# Side-chain edits in an antibody Fv against the cyclin-dependent kinases regulatory subunit

This site on the amniote cyclin-dependent kinases regulatory subunit poses a mixed chemical problem. Its strands present aromatic rings beside arginines, and a tail rich in proline and lysine lies nearby, so a binder must cover nonpolar surface while accommodating positive charge.

Target: LRTIEWYRHVMLPKDIAKLVPKTHLMSESEWRNLGIQQSQGWVHYMTHESEPHILLFRRPPPKKPKK

Starting Fv: VH: EVQLLESGGGLVRPGGSLRLSCAASEFTFKYYDMVWVRQAPGKGLEWVSAIVFDGGRTYYADSVKSRFTISRDNSKNTLYLQMNSLRAEDTAVYYCARKGDLGSNDFDLWGRGTLVTVSS VL: QSVLTQPPSVSAAPGQKVAVSCSGSSSNIGYDYVSWYQQLPGTAPKLLIYDNNKRASGIPDRFSGSKSGTSATLGITGLQTGDEADYYCGTLDYSLDSLVFGGGTRLTVL

A model of the two together, with the target as the first chain:
Amino acid sequence: LRTIEWYRHVMLPKDIAKLVPKTHLMSESEWRNLGIQQSQGWVHYMTHESEPHILLFRRPPPKKPKK
Amino acid sequence: EVQLLESGGGLVRPGGSLRLSCAASEFTFKYYDMVWVRQAPGKGLEWVSAIVFDGGRTYYADSVKSRFTISRDNSKNTLYLQMNSLRAEDTAVYYCARKGDLGSNDFDLWGRGTLVTVSS
Amino acid sequence: QSVLTQPPSVSAAPGQKVAVSCSGSSSNIGYDYVSWYQQLPGTAPKLLIYDNNKRASGIPDRFSGSKSGTSATLGITGLQTGDEADYYCGTLDYSLDSLVFGGGTRLTVL
């Protein structure tokens, strides 16, 4: 079964949205350089093709310990 | 002002059903994950269920699994909890709450609650 | 009976400080981010602290949070009579696959 994960949407100004790479999901440094301010641990998950100014982030839970 | 308002609570016999609603206003409901949390009289908080922003994943506490169903209608800005096969231990105030934007487990907006009493 | 243990009550005088503890395990507090909630009498809970030690919007800096190992602590300084409330810790427990809250701590300001 899936562990609970949380999601958030971030709205970009349209001129900033044009700078979002289409070739890969952004790293933390990349989205911080675009001016997005949020806690660490948020992972860029999706950008909708029909709404390119809206970014979807997820926050994975910490990895479970092995032992 | 941003708000959540629960409704649908009441008195019901064991084995009965109720459907709770949580109306959201003044924020873009469809972007937010949501939870139900309950509080029995004089007791602490107990998580009941969670649903992601688009309804694609749902989660339930073991105590309510198979009896309760969380759902949402984003076109109506409304969260629901269908409660079936109710038991005395389900008696509680039921809150809906919004998962906030900044961290994990940060429920930053709560409704005022609706009371469910399960009694013969 | 919650897997997160809080003292049932704490008290201190106005202007003083108090700490509220939350004791758990490696499957919860030792695993995931901790949040804290204030519940004033007759009201819904209000978020105070998220991500172990970060204050929610509008929360004064006399509220603080910390986490060490499998325990978390909410600190309140400069106590005011309006701080009299129940306080809850919360986090994810991966063994239960559930969000869990502590049993709550009643703060009395004498």

All structures and binding effects here are computed estimates that await experimental confirmation. Numbering is sequential along each chain. Binder residues carry the prefix VH or VL, and unprefixed residues belong to the target. Each variant was made from, and compared with, the running best, initially the starting Fv.

## VH Y31→T

VH Y31→T — predicted call: worse. The CDR-H1 tyrosine had rested against H9 and M11 and made a backbone hydrogen bond to H9. Threonine kept only the packing against H9, and VH F53 lost touch with L56. The short side chain probably covered too little of this strand.

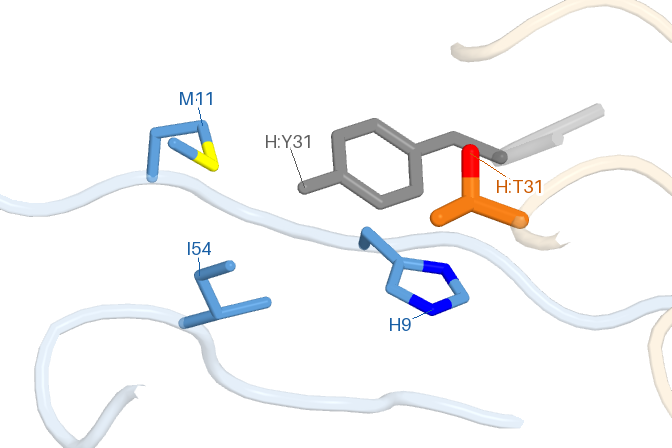
VH Y31→T near H9, M11 and I54, with the old side chain gray, the new one orange and target residues blue. The close-ups each come from a single predicted structure, whose polar contacts are dashed; only those that persist from model to model count as bonds in the text.

## VH G103→N/VL Y31→F

Computationally, the binder carrying VH G103→N/VL Y31→F bound far less favorably than the running best. No reliable complex emerged. The CDR-H3 glycine had grazed W42 and R59, while the CDR-L1 tyrosine lay against P62 and K64 and hydrogen-bonded to the P62 backbone. Crowding by asparagine or loss of the tyrosine hydroxyl could have been responsible.

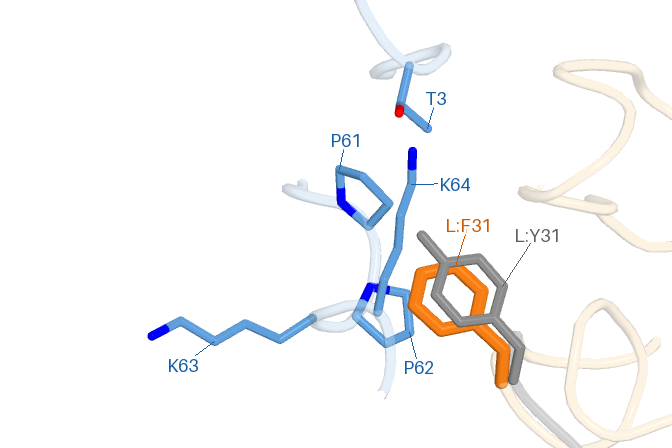
VL Y31→F, overlaid on the earlier pose, near P61, P62, K63 and K64.

## VH F53→K

VH F53→K yielded a binder predicted to grip the target far less firmly than the running best. The CDR-H2 phenylalanine had nestled against Y7, H9 and L56, whereas lysine could not be placed with confidence. A flexible cation was presumably a poor substitute on this largely nonpolar patch.

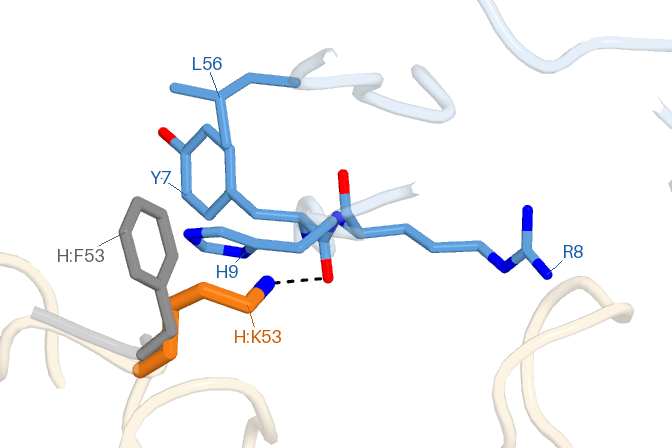
VH F53→K beside Y7, R8, H9 and L56.

## VL Y50→R/VL D51→E

VL Y50→R/VL D51→E, when placed in the running best, shifted predicted binding very unfavorably. The framework tyrosine had only brushed S39, and the CDR-L2 aspartate had formed a salt bridge with R59. The variant's pose was uncertain. Arginine may have repelled R59, or the longer acid may have misaligned the bridge.

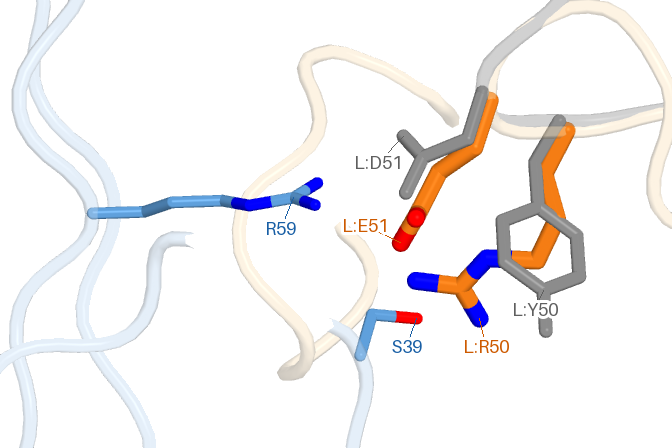
VL Y50→R/VL D51→E, overlaid on the earlier pose, near S39 and R59.

## VH G103→E/VL K54→Q

VH G103→E/VL K54→Q — predicted call: far worse. The glycine had lightly touched W42 and R59, and the CDR-L2 lysine S39, and the variant gave no dependable model. Both replacements of VH G103 thus fared badly, suggesting a need for glycine's small size or flexibility, but each came with a second edit.

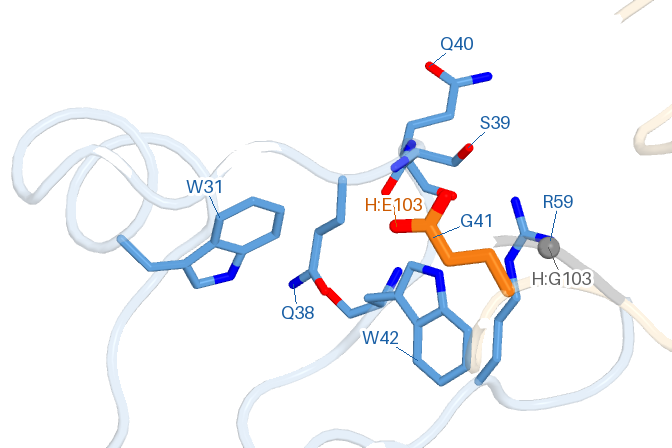
VH G103→E, overlaid on the earlier pose, near S39, W42 and R59.

## VH R57→S

Computationally, the binder carrying VH R57→S bound more favorably than the running best, and replaced it. The CDR-H2 arginine had hydrogen-bonded to Y7 but also pressed against the like-charged R2. Serine made no lasting contact, so relief of repulsion plausibly outweighed the lost bond.

Elsewhere, VH Y59 gained a hydrogen bond to the E5 backbone, and VH S104 a backbone hydrogen bond to W6. The R59 salt bridge passed from VL D51 to VL D32, while VH L102 released W42 and VL Y33 released R59.

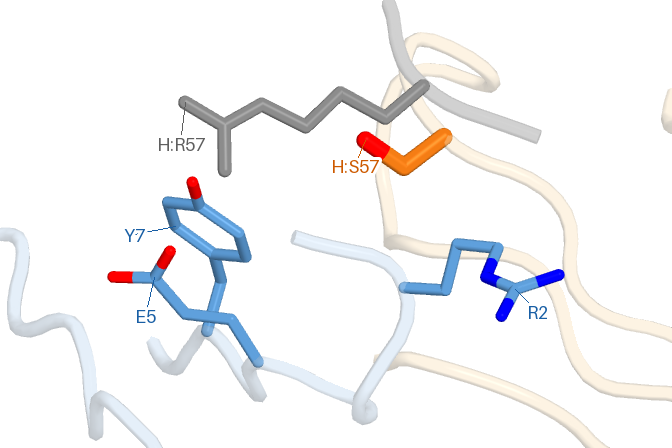
VH R57→S near R2, E5 and Y7.

## VH V52→P

VH V52→P yielded a binder predicted to grip the target about as firmly as the running best. Valine and proline both leaned on Y7 from CDR-H2, so either compact nonpolar residue seemed adequate. The edit was not retained at this stage.

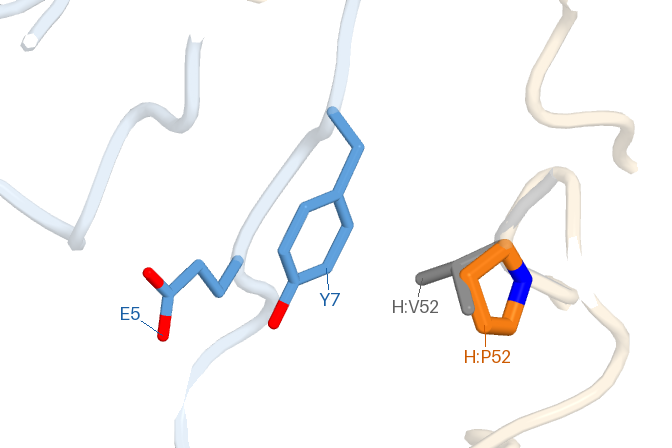
VH V52→P beside E5 and Y7.

## VL N52→Y

VL N52→Y, when placed in the running best, left predicted binding about where it was. Neither residue at this CDR-L2 position engaged the target consistently, which fitted the neutral result. The running best was unchanged.

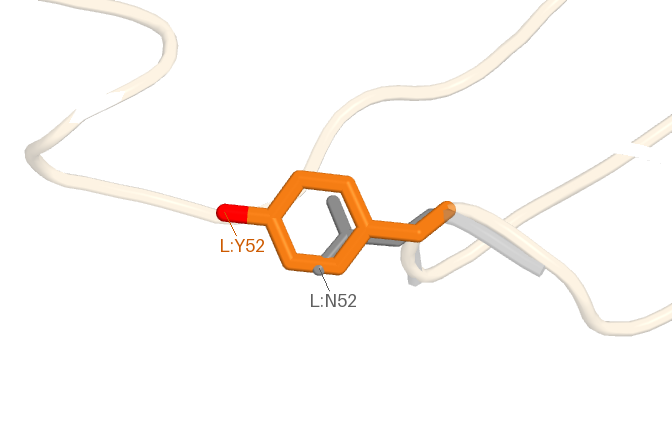
VL N52→Y, with no target residue close enough to be drawn.

## VH K99→I/VL D32→Y

VH K99→I/VL D32→Y — predicted call: far worse. The CDR-H3 lysine had flanked W6, and the CDR-L1 aspartate had paired with R59 and touched P62. No credible pose was obtained. Isoleucine lacks lysine's reach and tyrosine cannot form a salt bridge, so either edit could have contributed.

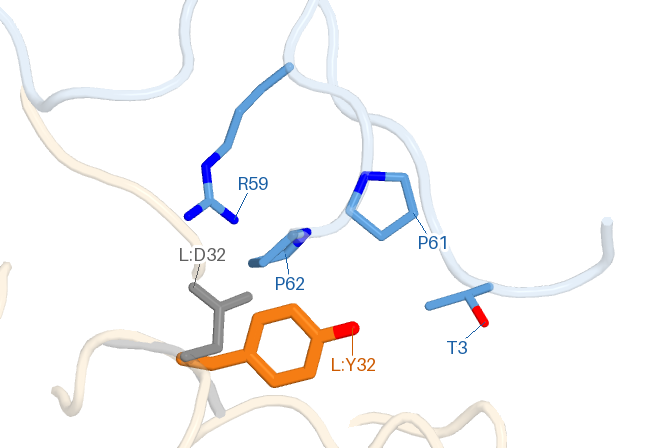
VL D32→Y, overlaid on the earlier pose, near T3, R59, P61 and P62.

## VH K99→F

Computationally, the binder carrying VH K99→F bound far less favorably than the running best. Lysine had lain against W6, and phenylalanine left the binding mode unresolved. Although a ring might seem a natural partner for tryptophan, this position apparently needed lysine's slender shape or its charge, both also absent in the isoleucine variant.

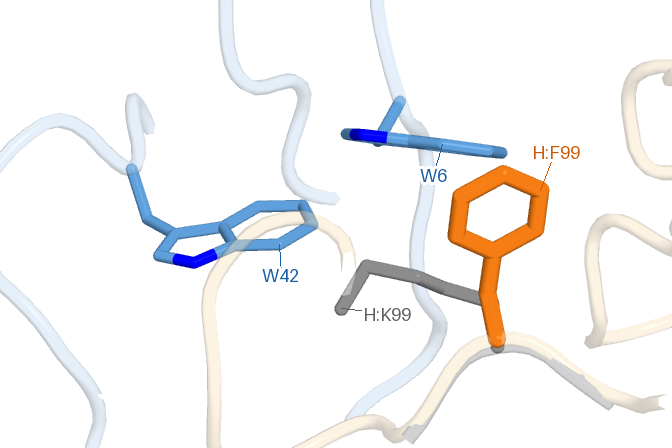
VH K99→F, overlaid on the earlier pose, near W6 and W42.

## VH Y31→G

VH Y31→G yielded a binder predicted to grip the target less firmly than the running best. Tyrosine's packing and backbone hydrogen bond with H9 gave way to glancing contact with R8 and H9. As with threonine, removing the ring seemed to loosen the hold of CDR-H1 on this strand.

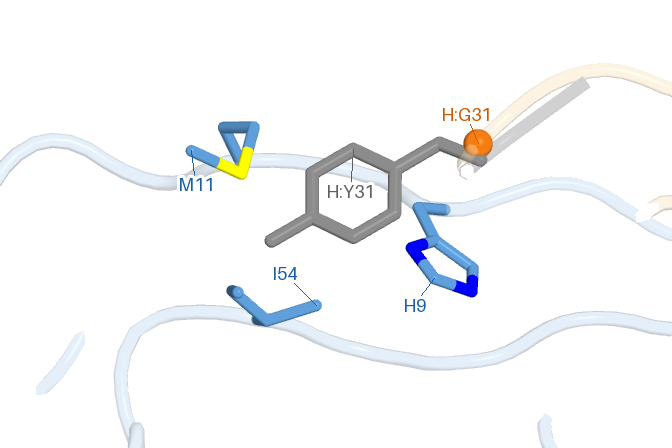
VH Y31→G near H9, M11 and I54.

## VH V52→P/VH S104→D

VH V52→P/VH S104→D, when placed in the running best, shifted predicted binding favorably, and both edits were carried forward. Proline kept valine's contact with Y7. In CDR-H3, aspartate preserved serine's hydrogen bonds to W6 and S39 and its packing against R59, while adding a hydrogen bond to W42 and a salt bridge with R59. Because proline alone had been neutral, the gain probably came from placing an acid beside this arginine.

Contacts along the tail also moved: VL Y31 gained P65 and a backbone hydrogen bond with K66, while VL D32 left P62 and VL Y94 left K64.

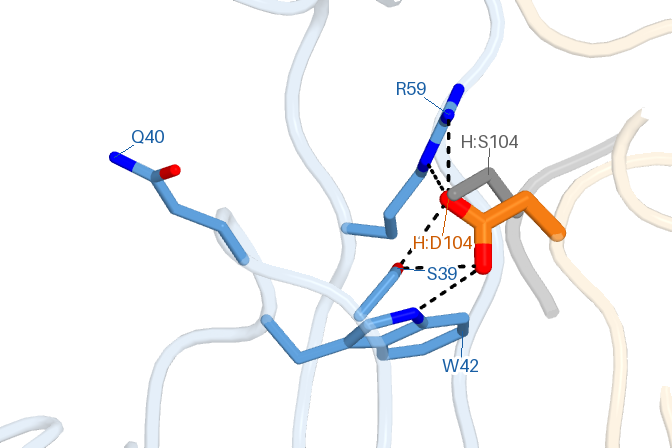
VH S104→D among S39, Q40, W42 and R59.

## VL N52→Y with VH P52 and VH D104 present

VL N52→Y — predicted call: better. This variant became the running best. Asparagine had by now acquired a hydrogen bond to the K67 backbone, whereas tyrosine only skimmed K67, so the local contacts did not explain the gain. The benefit may have been indirect, since VH D104 gained a salt bridge with K66 and VL Y31 a hydrogen bond to the K63 backbone. The edit's earlier neutrality suggested that its effect depended on the surrounding sequence.

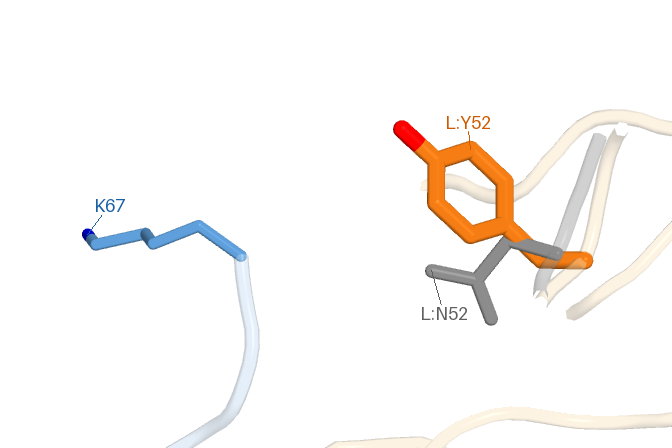
VL N52→Y near K67.

## VH N105→M/VH F107→V

Computationally, the binder carrying VH N105→M/VH F107→V bound far less favorably than the running best. Both CDR-H3 residues had engaged W6. Methionine replaced asparagine's hydrogen bond with simple packing, and valine lost phenylalanine's contact. VH D104 also lost its bonds to W6 and K66. The pocket around W6 had probably been degraded, though neither edit was tested alone.

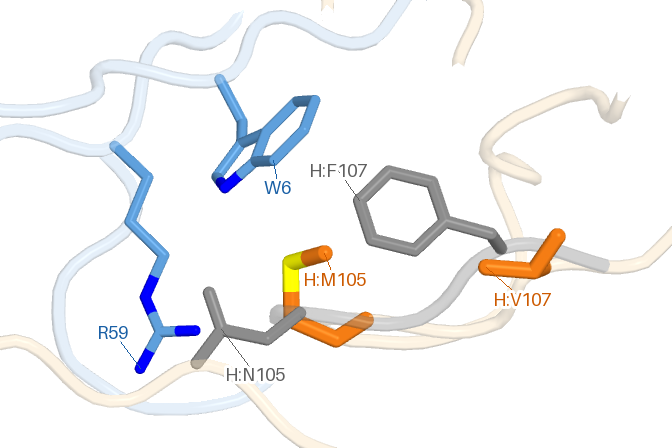
VH N105→M/VH F107→V near W6 and R59.

## VH D33→Q/VH F107→P

VH D33→Q/VH F107→P yielded a binder predicted to grip the target far less firmly than the running best. The CDR-H1 aspartate had contacted W6 and Y7 and hydrogen-bonded to the Y7 backbone, while the phenylalanine had bordered W6. The new complex could not be modelled reliably. Glutamine may have disrupted the backbone bond, or proline may have removed packing and distorted CDR-H3.

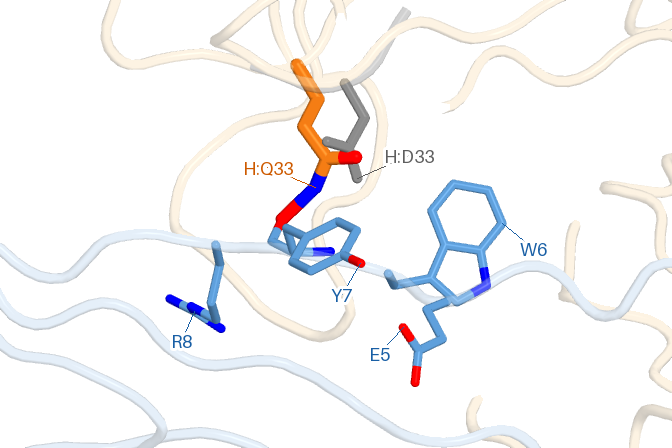
VH D33→Q beside E5, W6, Y7 and R8.

## VL D32→K

VL D32→K, when placed in the running best, shifted predicted binding very unfavorably. Lysine reached P61 and hydrogen-bonded to the R59 backbone, but the salt bridge with R59 was gone, as were hydrogen bonds from VH Y59 to E5 and VH G103 to R8. New contacts elsewhere did not compensate. Together with the earlier tyrosine variant, this pointed to a need for negative charge here.

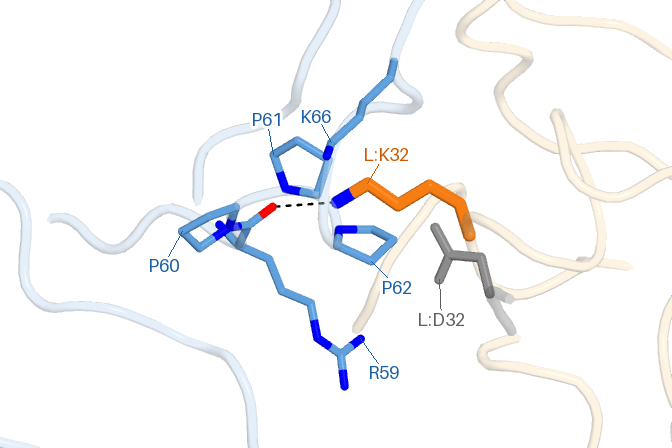
VL D32→K near R59, P60, P61, P62 and K66.

## What the target wants from a binder

The overall best design carried VH V52→P/VH R57→S/VH S104→D/VL N52→Y. Its predicted binding was far better than that of the starting Fv, and its interface was modelled with confidence.

Final Fv: VH: EVQLLESGGGLVRPGGSLRLSCAASEFTFKYYDMVWVRQAPGKGLEWVSAIPFDGGSTYYADSVKSRFTISRDNSKNTLYLQMNSLRAEDTAVYYCARKGDLGDNDFDLWGRGTLVTVSS VL: QSVLTQPPSVSAAPGQKVAVSCSGSSSNIGYDYVSWYQQLPGTAPKLLIYDYNKRASGIPDRFSGSKSGTSATLGITGLQTGDEADYYCGTLDYSLDSLVFGGGTRLTVL

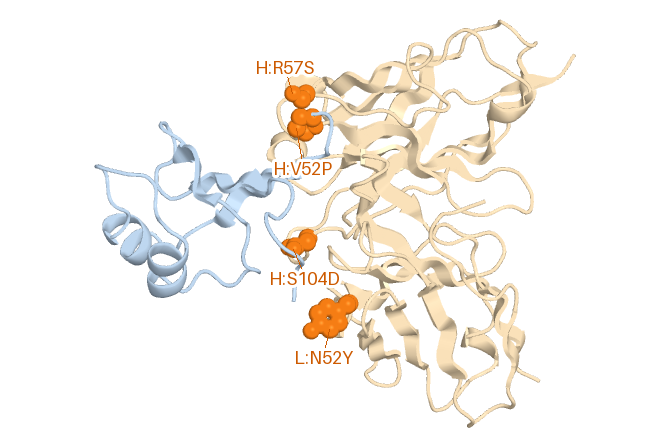
The final complex, with the target pale blue, the binder pale orange and side chains that differ from the start shown as orange spheres.

The predictions favored a close-fitting pocket around W6, including lysine at VH 99 and, on evidence from paired edits, VH D33, VH N105 and VH F107. They favored aromatic rings at VH 31, over H9 and M11, and at VH 53, over Y7, H9 and L56. Either valine or proline served at VH 52.

Charge was best met by aspartates at VH 104 and VL 32, both paired with R59, and by a small neutral residue at VH 57 near R2. VL Y31 lined the proline- and lysine-rich tail, and tyrosine at VL 52 helped only in the later background.

The predictions disfavored cations facing R2 or R59, removal of the interface rings and phenylalanine in place of VH K99. Less certainly, they also argued against adding a side chain at VH G103.